# Mutating an antibody Fv against ARHGAP6

The target is human Rho GTPase-activating protein 6 (ARHGAP6).

Target sequence: LSLNPIYRQVPRLVDSCCQHLEKHGLQTVGIFRVGSSKKRVRQLREEFDRGIDVSLEEEHSVHDVAALLKEFLRDMPDPLLTRELYTAFINTLLLEPEEQLGTLQLLIYLLPPCNCDTLHRLLQFLSIVARHADDNISKDGQEVTGNKMTSLNLATIFGPNLLHKQKSSDKEFSVQSSARAEESTAIIAVVQKMIENYEALF

Starting Fv, with each chain numbered sequentially: VH: EVQLVQSGAEVKKPGESLKISCKGSGYSFTNYWIGWVRQMPGKGLEWMGIIYPGDSYTRYSPSFQGQVTISADKSISTAYLQWSSLKASDTAMYYCARTPYSEYESYWFDYWGQGTLVTVSS VL: QSVLTQPPSVSGAPGQRVTISCTGSSSNIGAGYDVHWYQQLPGTAPKLLIYGNSNRPSGVPDRFSGSKSGTSASLAITGLQSEDEADYYCQSYDSSLSAYVFGGGTKLTVL

Predicted starting complex, target first:
């Protein structure tokens, strides 16, 4: 019996990355925005894909683990929030503010069970990162520098990876190929609201 | 065409404030990072920091943290580098440069402004 | 003193090959971070020459090439021409500083 169970349908890669970053990355300035080693990230991805029992340890750079998590979400054949529900998610912003959270909750329950569990884990993690964004005073009276990644910053990064209509033309195969749709602002706002209201949605 | 046009040369005295600008055109300003690079007379290039104008996320080199402020006004496609109190050692050429959006590794600067020469002397 | 070390100068005769090294450490190039190269002609802003270790942007001749191995990177210029006389800078990311860093620069003289 557990007070806050982890859903069984969360990919090991996602859960492992979130655990590693919760342990080692919450004080890392600019987490998710600093570059990583393409070679190391590719190697880690291949190990997870082969089903090898990968253990993310202290020697694994938080920036590599952050890149791995983003790459996994971006490379999913269907985005985590699904192309089917794209318009429904975006249109929640047109509702009265008091109706928006309830509607998001319903849309989340319409997701495939694996997607719902994965989103739950991811938003739990992202909400924790956002809570460590600001500078803080330790119990010893010393200043602790926050990670500087607000919920808006995280939504800017994760939004296009979680919710998009479809990939750009066949000519865009690089990590820079994310579609620059006029709807990026709306996608970011929806994901920001999800991060900020994680506890109410689950 | 992509252009970064910087404000003109400045001559200042120690203790004065200064804000120089970098206006981007020919591309979607909010979707690309803007970095600032210092070049002291006869010296090499130094990375000062970077901003993503779309959400105002800003990072500084440790050498420049607390020494300058990087900001942007996306409504006029302009990034800024600002000092509250100049020192003679701030005399240098200052470049702004654009990076492509990338979720991985170091960014390269694919377009550069023409530079703003700042001279600080009494 | 720069985190990435470049020779202060190199020289070559027209038509020859020169290389410019960029030596880092385990916290930057040795950690697998990409290396980028810039050319700065006298009195001008830097210009991107090589990105992602070895990629040339449009307009850069194929006589410029980059490579990376271990903790070091190298820029090679073949068929050296008088207009190649410039300062050359490498750039990478350093994880211990949490910052992007430039090499100290190399002045290339064409004899």
């Amino acid at each position: 019996l557990s007070l806050n169970p982890i859903y069984r349908q969360v990919p090991r890669l996602v859960d492992s990355c979130c655990q590693h970053l919760e342990k080692h990355g919450l004080q890392t300035v600019g987490i998710f925005r600093v570059g990583s080693s393409k070679k190391r990230v590719r190697q880690l991805r291949e190990e997870f894909d082969r089903g090898i029992d990968v253990s993310l340890e202290e020697e694994h750079s938080v920036h590599d683990v952050a890149a791995l998590l983003k790459e996994f979400l971006r490379d999913m054949p269907d985005p985590l929030l699904t192309r089917e529900l794209y318009t429904a998610f975006i249109n929640t912003l047109l509702l009265e503010p008091e109706e928006q959270l309830g509607t998001l909750q319903l849309l989340i329950y319409l997701l495939p069970p694996c997607n719902c569990d994965t989103l739950h884990r991811l938003l739990q993690f992202l909400s924790i990162v956002a809570r460590h964004a600001d500078d803080n005073i330790s119990k010893d009276g010393q200043e602790v520098t926050g990670n500087k990644m607000t919920s808006l910053n995280l939504a800017t990064i994760f939004g296009p990876n979680l919710l998009h209509k479809q990939k750009s033309s066949d000519k865009e195969f690089s990590v820079q190929s994310s579609a620059r749709a006029e709807e990026s602002t709306a996608i970011i706002a929806v994901v920001q609201k999800m991060i900020e209201n994680y506890e109410a949605l689950f | 065409e992509v252009q970064l046009v910087q404000s003109g040369a400045e001559v200042k005295k120690p203790g004065e404030s200064l804000k120089i600008s970098c206006k981007g055109s020919g591309y979607s300003f909010t979707n690309y990072w803007i970095g600032w690079v210092r070049q002291m007379p006869g010296k090499g290039l130094e990375w000062m920091g970077i901003i993503y104008p779309g959400d105002s996320y800003t990072r500084y080199s440790p050498s420049f943290q607390g020494q300058v402020t990087i900001s942007a006004d996306k409504s006029i496609s302009t990034a800024y580098l600002q000092w509250s109190s100049l020192k003679a050692s701030d005399t240098a050429m200052y470049y702004c440069a654009r990076t492509p959006y990338s979720e991985y590794e170091s960014y390269w600067f694919d377009y550069w402004g023409q530079g703003t020469l700042v001279t600080v002397s009494s | 003193q720069s985190v990435l070390t470049q020779p202060p100068s190199v020289s070559g005769a027209p038509g020859q090959r020169v290389t410019i090294s960029c030596t880092g450490s385990s916290s930057n190039i040795g950690a697998g971070y990409d290396v980028h190269w810039y050319q700065q002609l006298p009195g001008t802003a830097p210009k991107l020459l090589i990105y992602g270790n070895s990629n040339r942007p449009s307009g850069v001749p194929d006589r410029f090439s980059g490579s990376k191995s271990g903790t070091s990177a190298s820029l090679a210029i073949t068929g050296l021409q008088s207009e190649d006389e410039a300062d050359y800078y490498c750039q990478s990311y350093d994880s211990s500083l949490s910052a992007y860093v430039f090499g100290g620069g190399t002045k290339l003289t064409v004899l």

All structures and rankings here come from model predictions, and none has been measured in an experiment.

## Light CDR1

The first mutant, light G32->Q/Y33->D, ranks about the same as the starting design. Light Q32 hydrogen-bonds to target R40, which the glycine only grazed, while light D33 gives up the tyrosine's packing against target G35 and S36. The gain and loss may offset each other, though the pose also shifts. The starting design remains the parent, meaning the best design so far and the base for the next mutant.

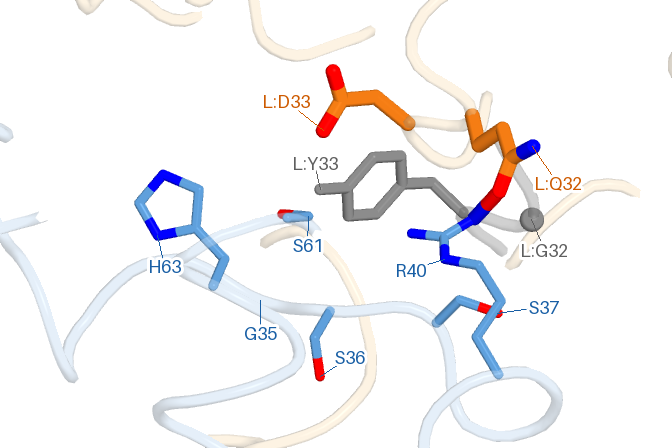
Light G32->Q/Y33->D near target G35, S36 and R40, with old side chains in gray, new ones in orange and target residues in blue. In every panel, a dashed line is a polar contact in that particular model; the description keeps to bonds found in a majority of the models.

## Heavy CDR3 and CDR2

In CDR3, heavy T99->H/S102->D/E105->S ranks better and becomes the parent. Heavy positions 99 and 102 have no stable contact with the target before or after, and heavy S105 skims target G35 and S36 much as the glutamate did. The pose shifts, and light Y33 loses its packing on that stretch. These contacts don't explain the gain, and no single mutation can take the credit.

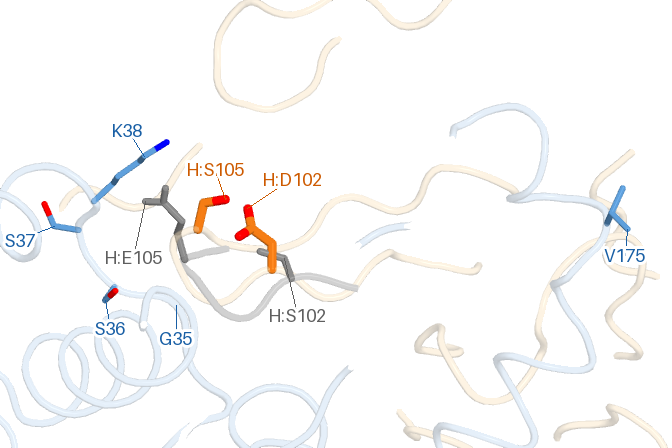
Heavy S102->D/E105->S with target G35, S36, S37, K38 and V175.

Heavy Y57->L, in CDR2, ranks far worse. In the parent, the tyrosine lies against target R33, K148, M149 and N153. With leucine, the model cannot place the antibody reliably. A broad aromatic ring probably suits these long target side chains in a way that a shorter, branched residue cannot. The tyrosine stays.

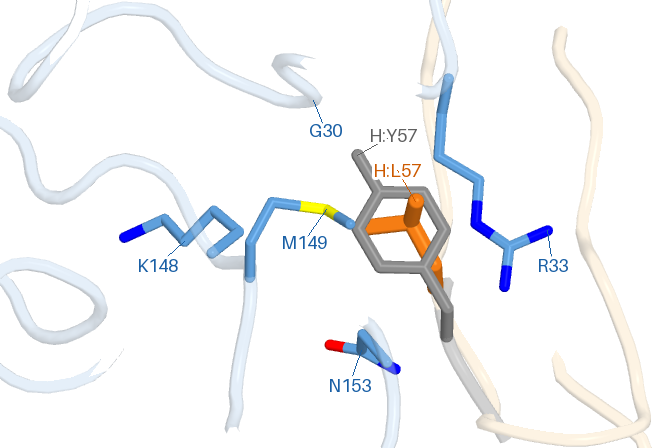
Heavy Y57->L beside target G30, R33, K148, M149 and N153.

Back in CDR3, heavy Y101->W/Y104->N ranks worse and is dropped. Heavy W101 exchanges a hydrogen bond to target K70 for packing against target P160 and A181. Heavy N104 still hydrogen-bonds to target R74, but loses the tyrosine's bonds to target E71 and the S36 backbone, along with its packing on K38 and V41. Asparagine seems too small to do all these jobs, although the tryptophan and a shift in pose may also contribute.

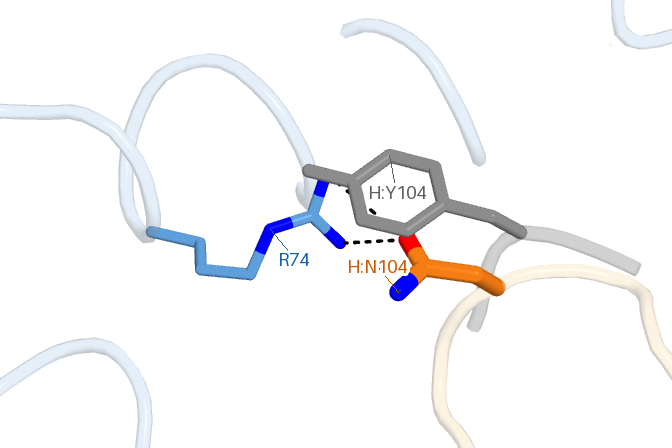
Heavy Y104->N and target R74, with the old binder overlaid on the new pose.

With heavy H99->T/D102->E, the design ranks slightly better and takes over as parent. The restored heavy T99 has no lasting target contact, and the longer acid at heavy 102 just brushes target Q176. Further along the loop, heavy Y107 gains a hydrogen bond to the backbone of target R33, so the small benefit may come from how the loop settles.

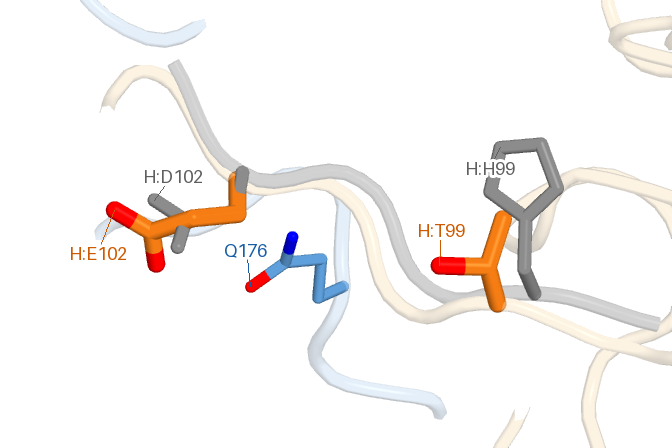
Heavy H99->T/D102->E with target Q176.

## Heavy CDR1 and CDR3

Heavy W33->D/Y104->L changes both CDR1 and CDR3, and it ranks far worse. In the parent, heavy W33 rests against target R33, while heavy Y104 packs against target K38, V41 and A67 and hydrogen-bonds to E71 and R74. The mutant yields no trustworthy pose and is discarded.

Aspartate could in principle pair with an arginine, but it lacks tryptophan's flat face, and a leucine side chain cannot form hydrogen bonds. Either loss, or both, could be responsible.

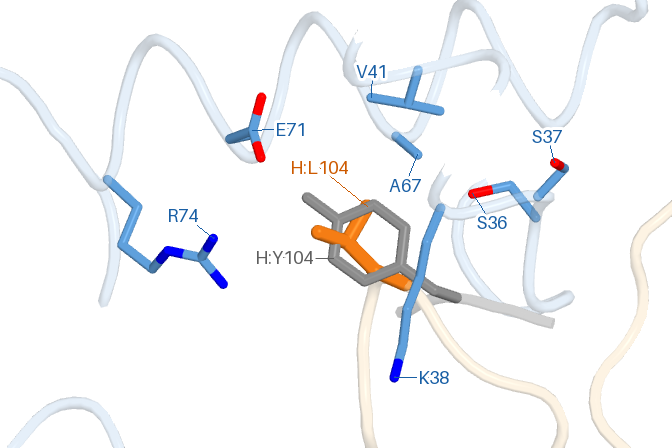
Heavy Y104->L among target K38, V41, A67, E71 and R74.

The CDR3 mutant heavy E102->D/W108->A/Y111->I ranks worse, so the parent stands. Heavy 102 loses only its glancing touch on target Q176, and heavy 108 and 111 have no consistent target contact in either form. Yet hydrogen bonds disappear elsewhere, from heavy D55 to target T156 and from heavy Y104 to target R74. The large aromatic residues may help support the loop from within the antibody.

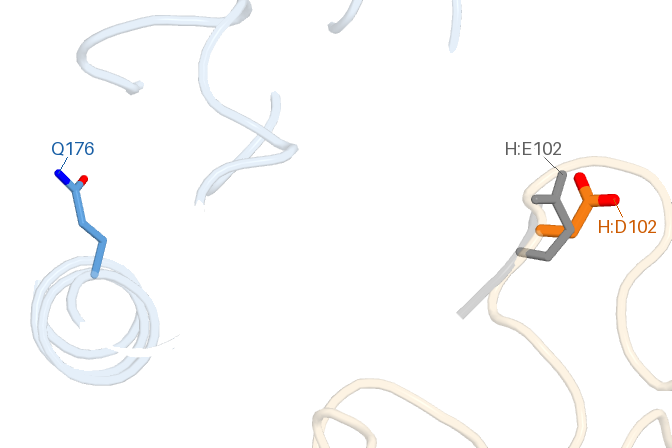
Heavy E102->D with target Q176.

Heavy S105->T leaves the ranking essentially unchanged. Threonine adds a methyl group but, like serine, only skims target G35 and S36. As the pose shifts, heavy V2 and Y27 meet target F173, while hydrogen bonds from heavy Y104 to target R74 and from light A31 to target R40 are lost. Either small polar residue appears acceptable here, and the parent keeps serine.

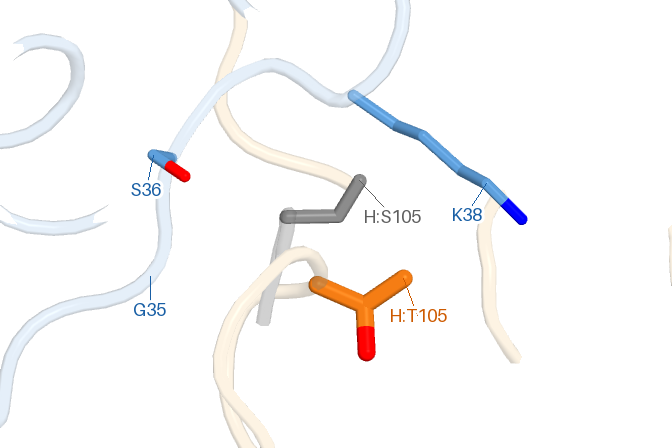
Heavy S105->T beside target G35, S36 and K38.

## Heavy CDR2 and the CDR3 loops

Pairing a CDR2 mutation with one in CDR3, heavy I50->W/E102->D ranks slightly better and is carried forward. Neither new residue holds a contact with the target. The backbone of heavy Y104 gains a hydrogen bond to target S36, while its side chain loses the bond to target R74. The contacts offer no clear reason for this small gain.

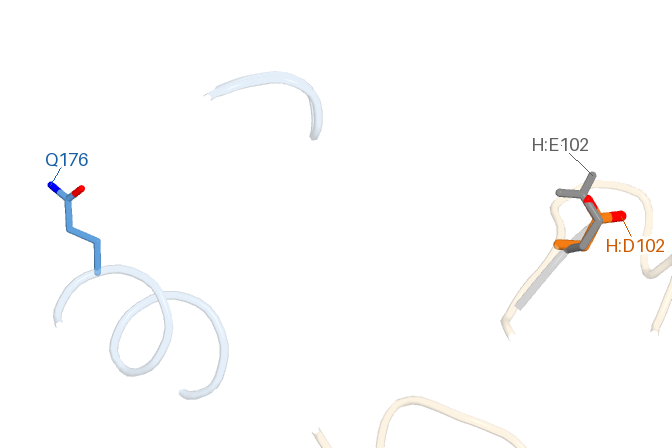
Heavy E102->D shown alongside target Q176.

Next comes heavy W50->I/W108->Y with light S95->D, which ranks worse and is set aside. Light D95 forms a salt bridge with target R40, where serine had no stable partner. Neither heavy position engages the target before or after, but heavy E103 loses packing against target R74, and heavy S105 against target V34. Both mutants that replace heavy W108 rank worse, which fits a supporting role for it, though neither changes it alone.

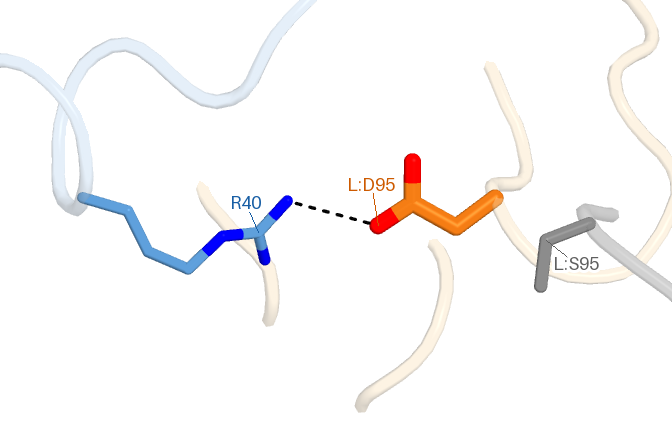
Light S95->D and target R40.

Heavy W50->I/S106->G ranks better, making it the new parent. Heavy 50 still has no regular target contact, and glycine gives up the serine's faint touch on target G35. The main changes are in their neighbors. Heavy R59 now packs against target V29, and heavy Y101 against target R33. Heavy E103 takes over from heavy Y104 in pairing with the backbone of target S36, and lets go of target K70.

Glycine permits backbone angles that other residues disfavor, so it may let CDR3 settle into a better fit. This mutant does not separate that effect from the return to isoleucine.

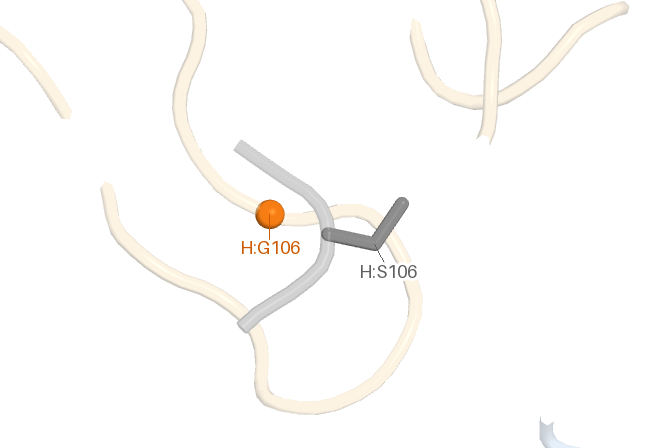
Heavy S106->G, with no target residue near enough to be drawn.

Combining heavy E103->I/S105->E with light S95->D gives a mutant that ranks worse and is not kept. Heavy I103 retains the backbone pairing with target S36 and leans on target K70, but cannot form the glutamate's salt bridge to target R74. Heavy E105 gains a salt bridge to target K171, and light D95 merely grazes target H63; neither serine had a firm contact. Losing the charge partner of target R74 is a plausible cost, although the other mutations may share the blame.

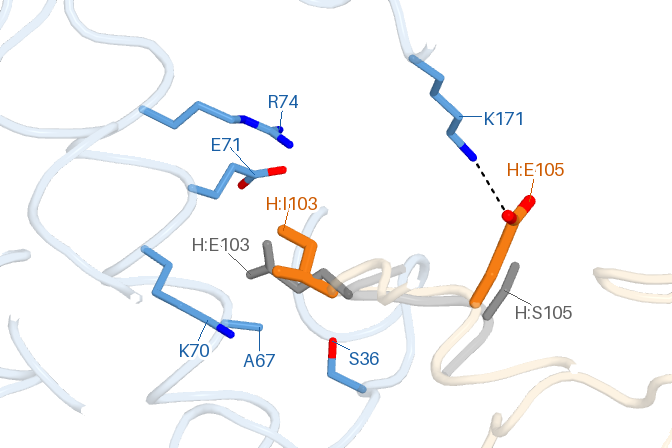
Heavy E103->I/S105->E with target S36, K70, R74 and K171.

On its own, heavy G106->N ranks slightly worse. Asparagine adds a hydrogen bond to the backbone of target S36, where glycine had no steady contact. However, the pose shifts, heavy R59 and Y101 lose their packing on target V29 and R33, and the backbone pairing with target S36 passes back from heavy E103 to Y104. This reversal supports the idea that glycine helps by positioning its neighbors, and the parent retains it.

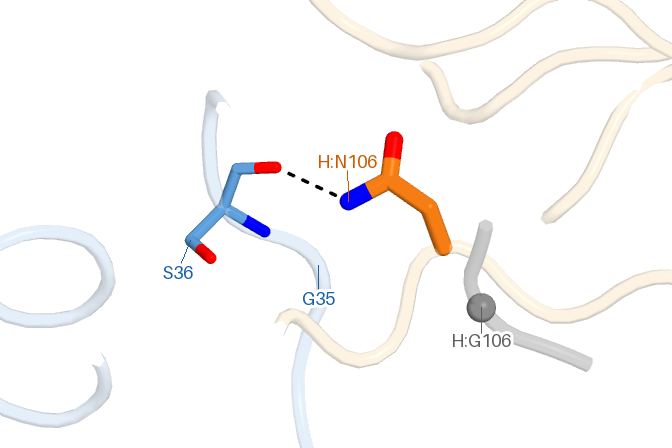
Heavy G106->N next to target G35 and S36.

## The edges of the interface

Heavy N31->D/S105->E with light S98->Y spans heavy CDR1 and both CDR3 loops, and it ranks worse than the parent. None of the new side chains finds a stable target partner. Heavy 31 loses its slight contact with target A181, and heavy R59 comes off target V29, while heavy Y101 gains packing on target V34. The cause is unclear, though both mutants that restore heavy E105 rank worse.

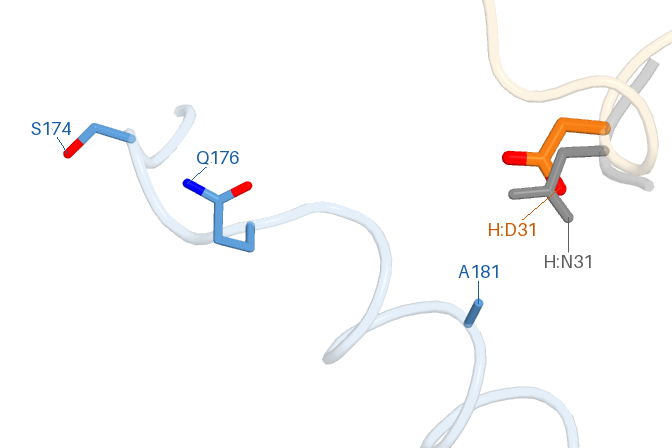
Heavy N31->D with target S174, Q176 and A181.

## The whole interface

The best design overall is the parent produced by heavy W50->I/S106->G. It ranks far better than the start, and its interface is predicted with confidence. After the reversions, its net mutations are just heavy S102->D/E105->S/S106->G, all in CDR3.

Final Fv: VH: EVQLVQSGAEVKKPGESLKISCKGSGYSFTNYWIGWVRQMPGKGLEWMGIIYPGDSYTRYSPSFQGQVTISADKSISTAYLQWSSLKASDTAMYYCARTPYDEYSGYWFDYWGQGTLVTVSS VL: QSVLTQPPSVSGAPGQRVTISCTGSSSNIGAGYDVHWYQQLPGTAPKLLIYGNSNRPSGVPDRFSGSKSGTSASLAITGLQSEDEADYYCQSYDSSLSAYVFGGGTKLTVL

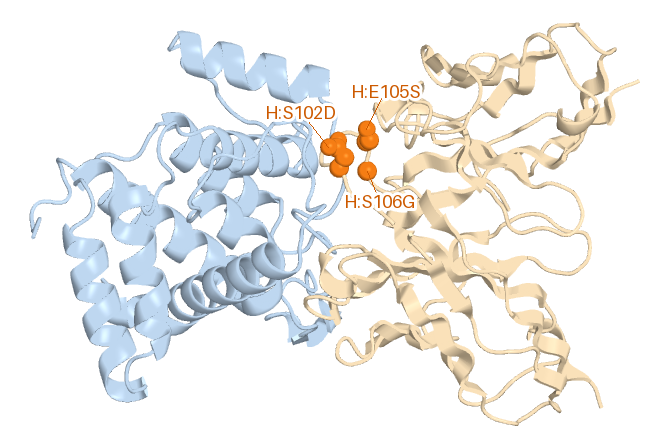
The final complex, with the target in pale blue, the binder in pale orange and side chains that differ from the start as orange spheres.

The predictions favor a binder that surrounds target R33 with aromatic rings and an acid. Heavy W33, Y57, Y101 and Y107 pack against it, while heavy D55 forms the salt bridge and also hydrogen-bonds to target N153 and T156. They also favor an acid at heavy 103 to pair with target R74, and a tyrosine at heavy 104 to pack against target S37, K38 and V41 while bonding to E71. On the light chain, Y33 and Y93 cover target G35 and V34, and the backbone of light A31 bonds to target R40.

Around these contacts, the predictions favor a small polar residue at heavy 105 and glycine at heavy 106, probably for the loop shape they allow. The clearest thing to avoid is leucine in place of heavy Y57. Combined mutations also argue, less directly, against removing the rings at heavy 33 and 104, replacing heavy E103 or W108, and restoring heavy E105. An added salt bridge or hydrogen bond is not enough to make a design rank better, so judge each one by what happens to the rest of the modelled interface.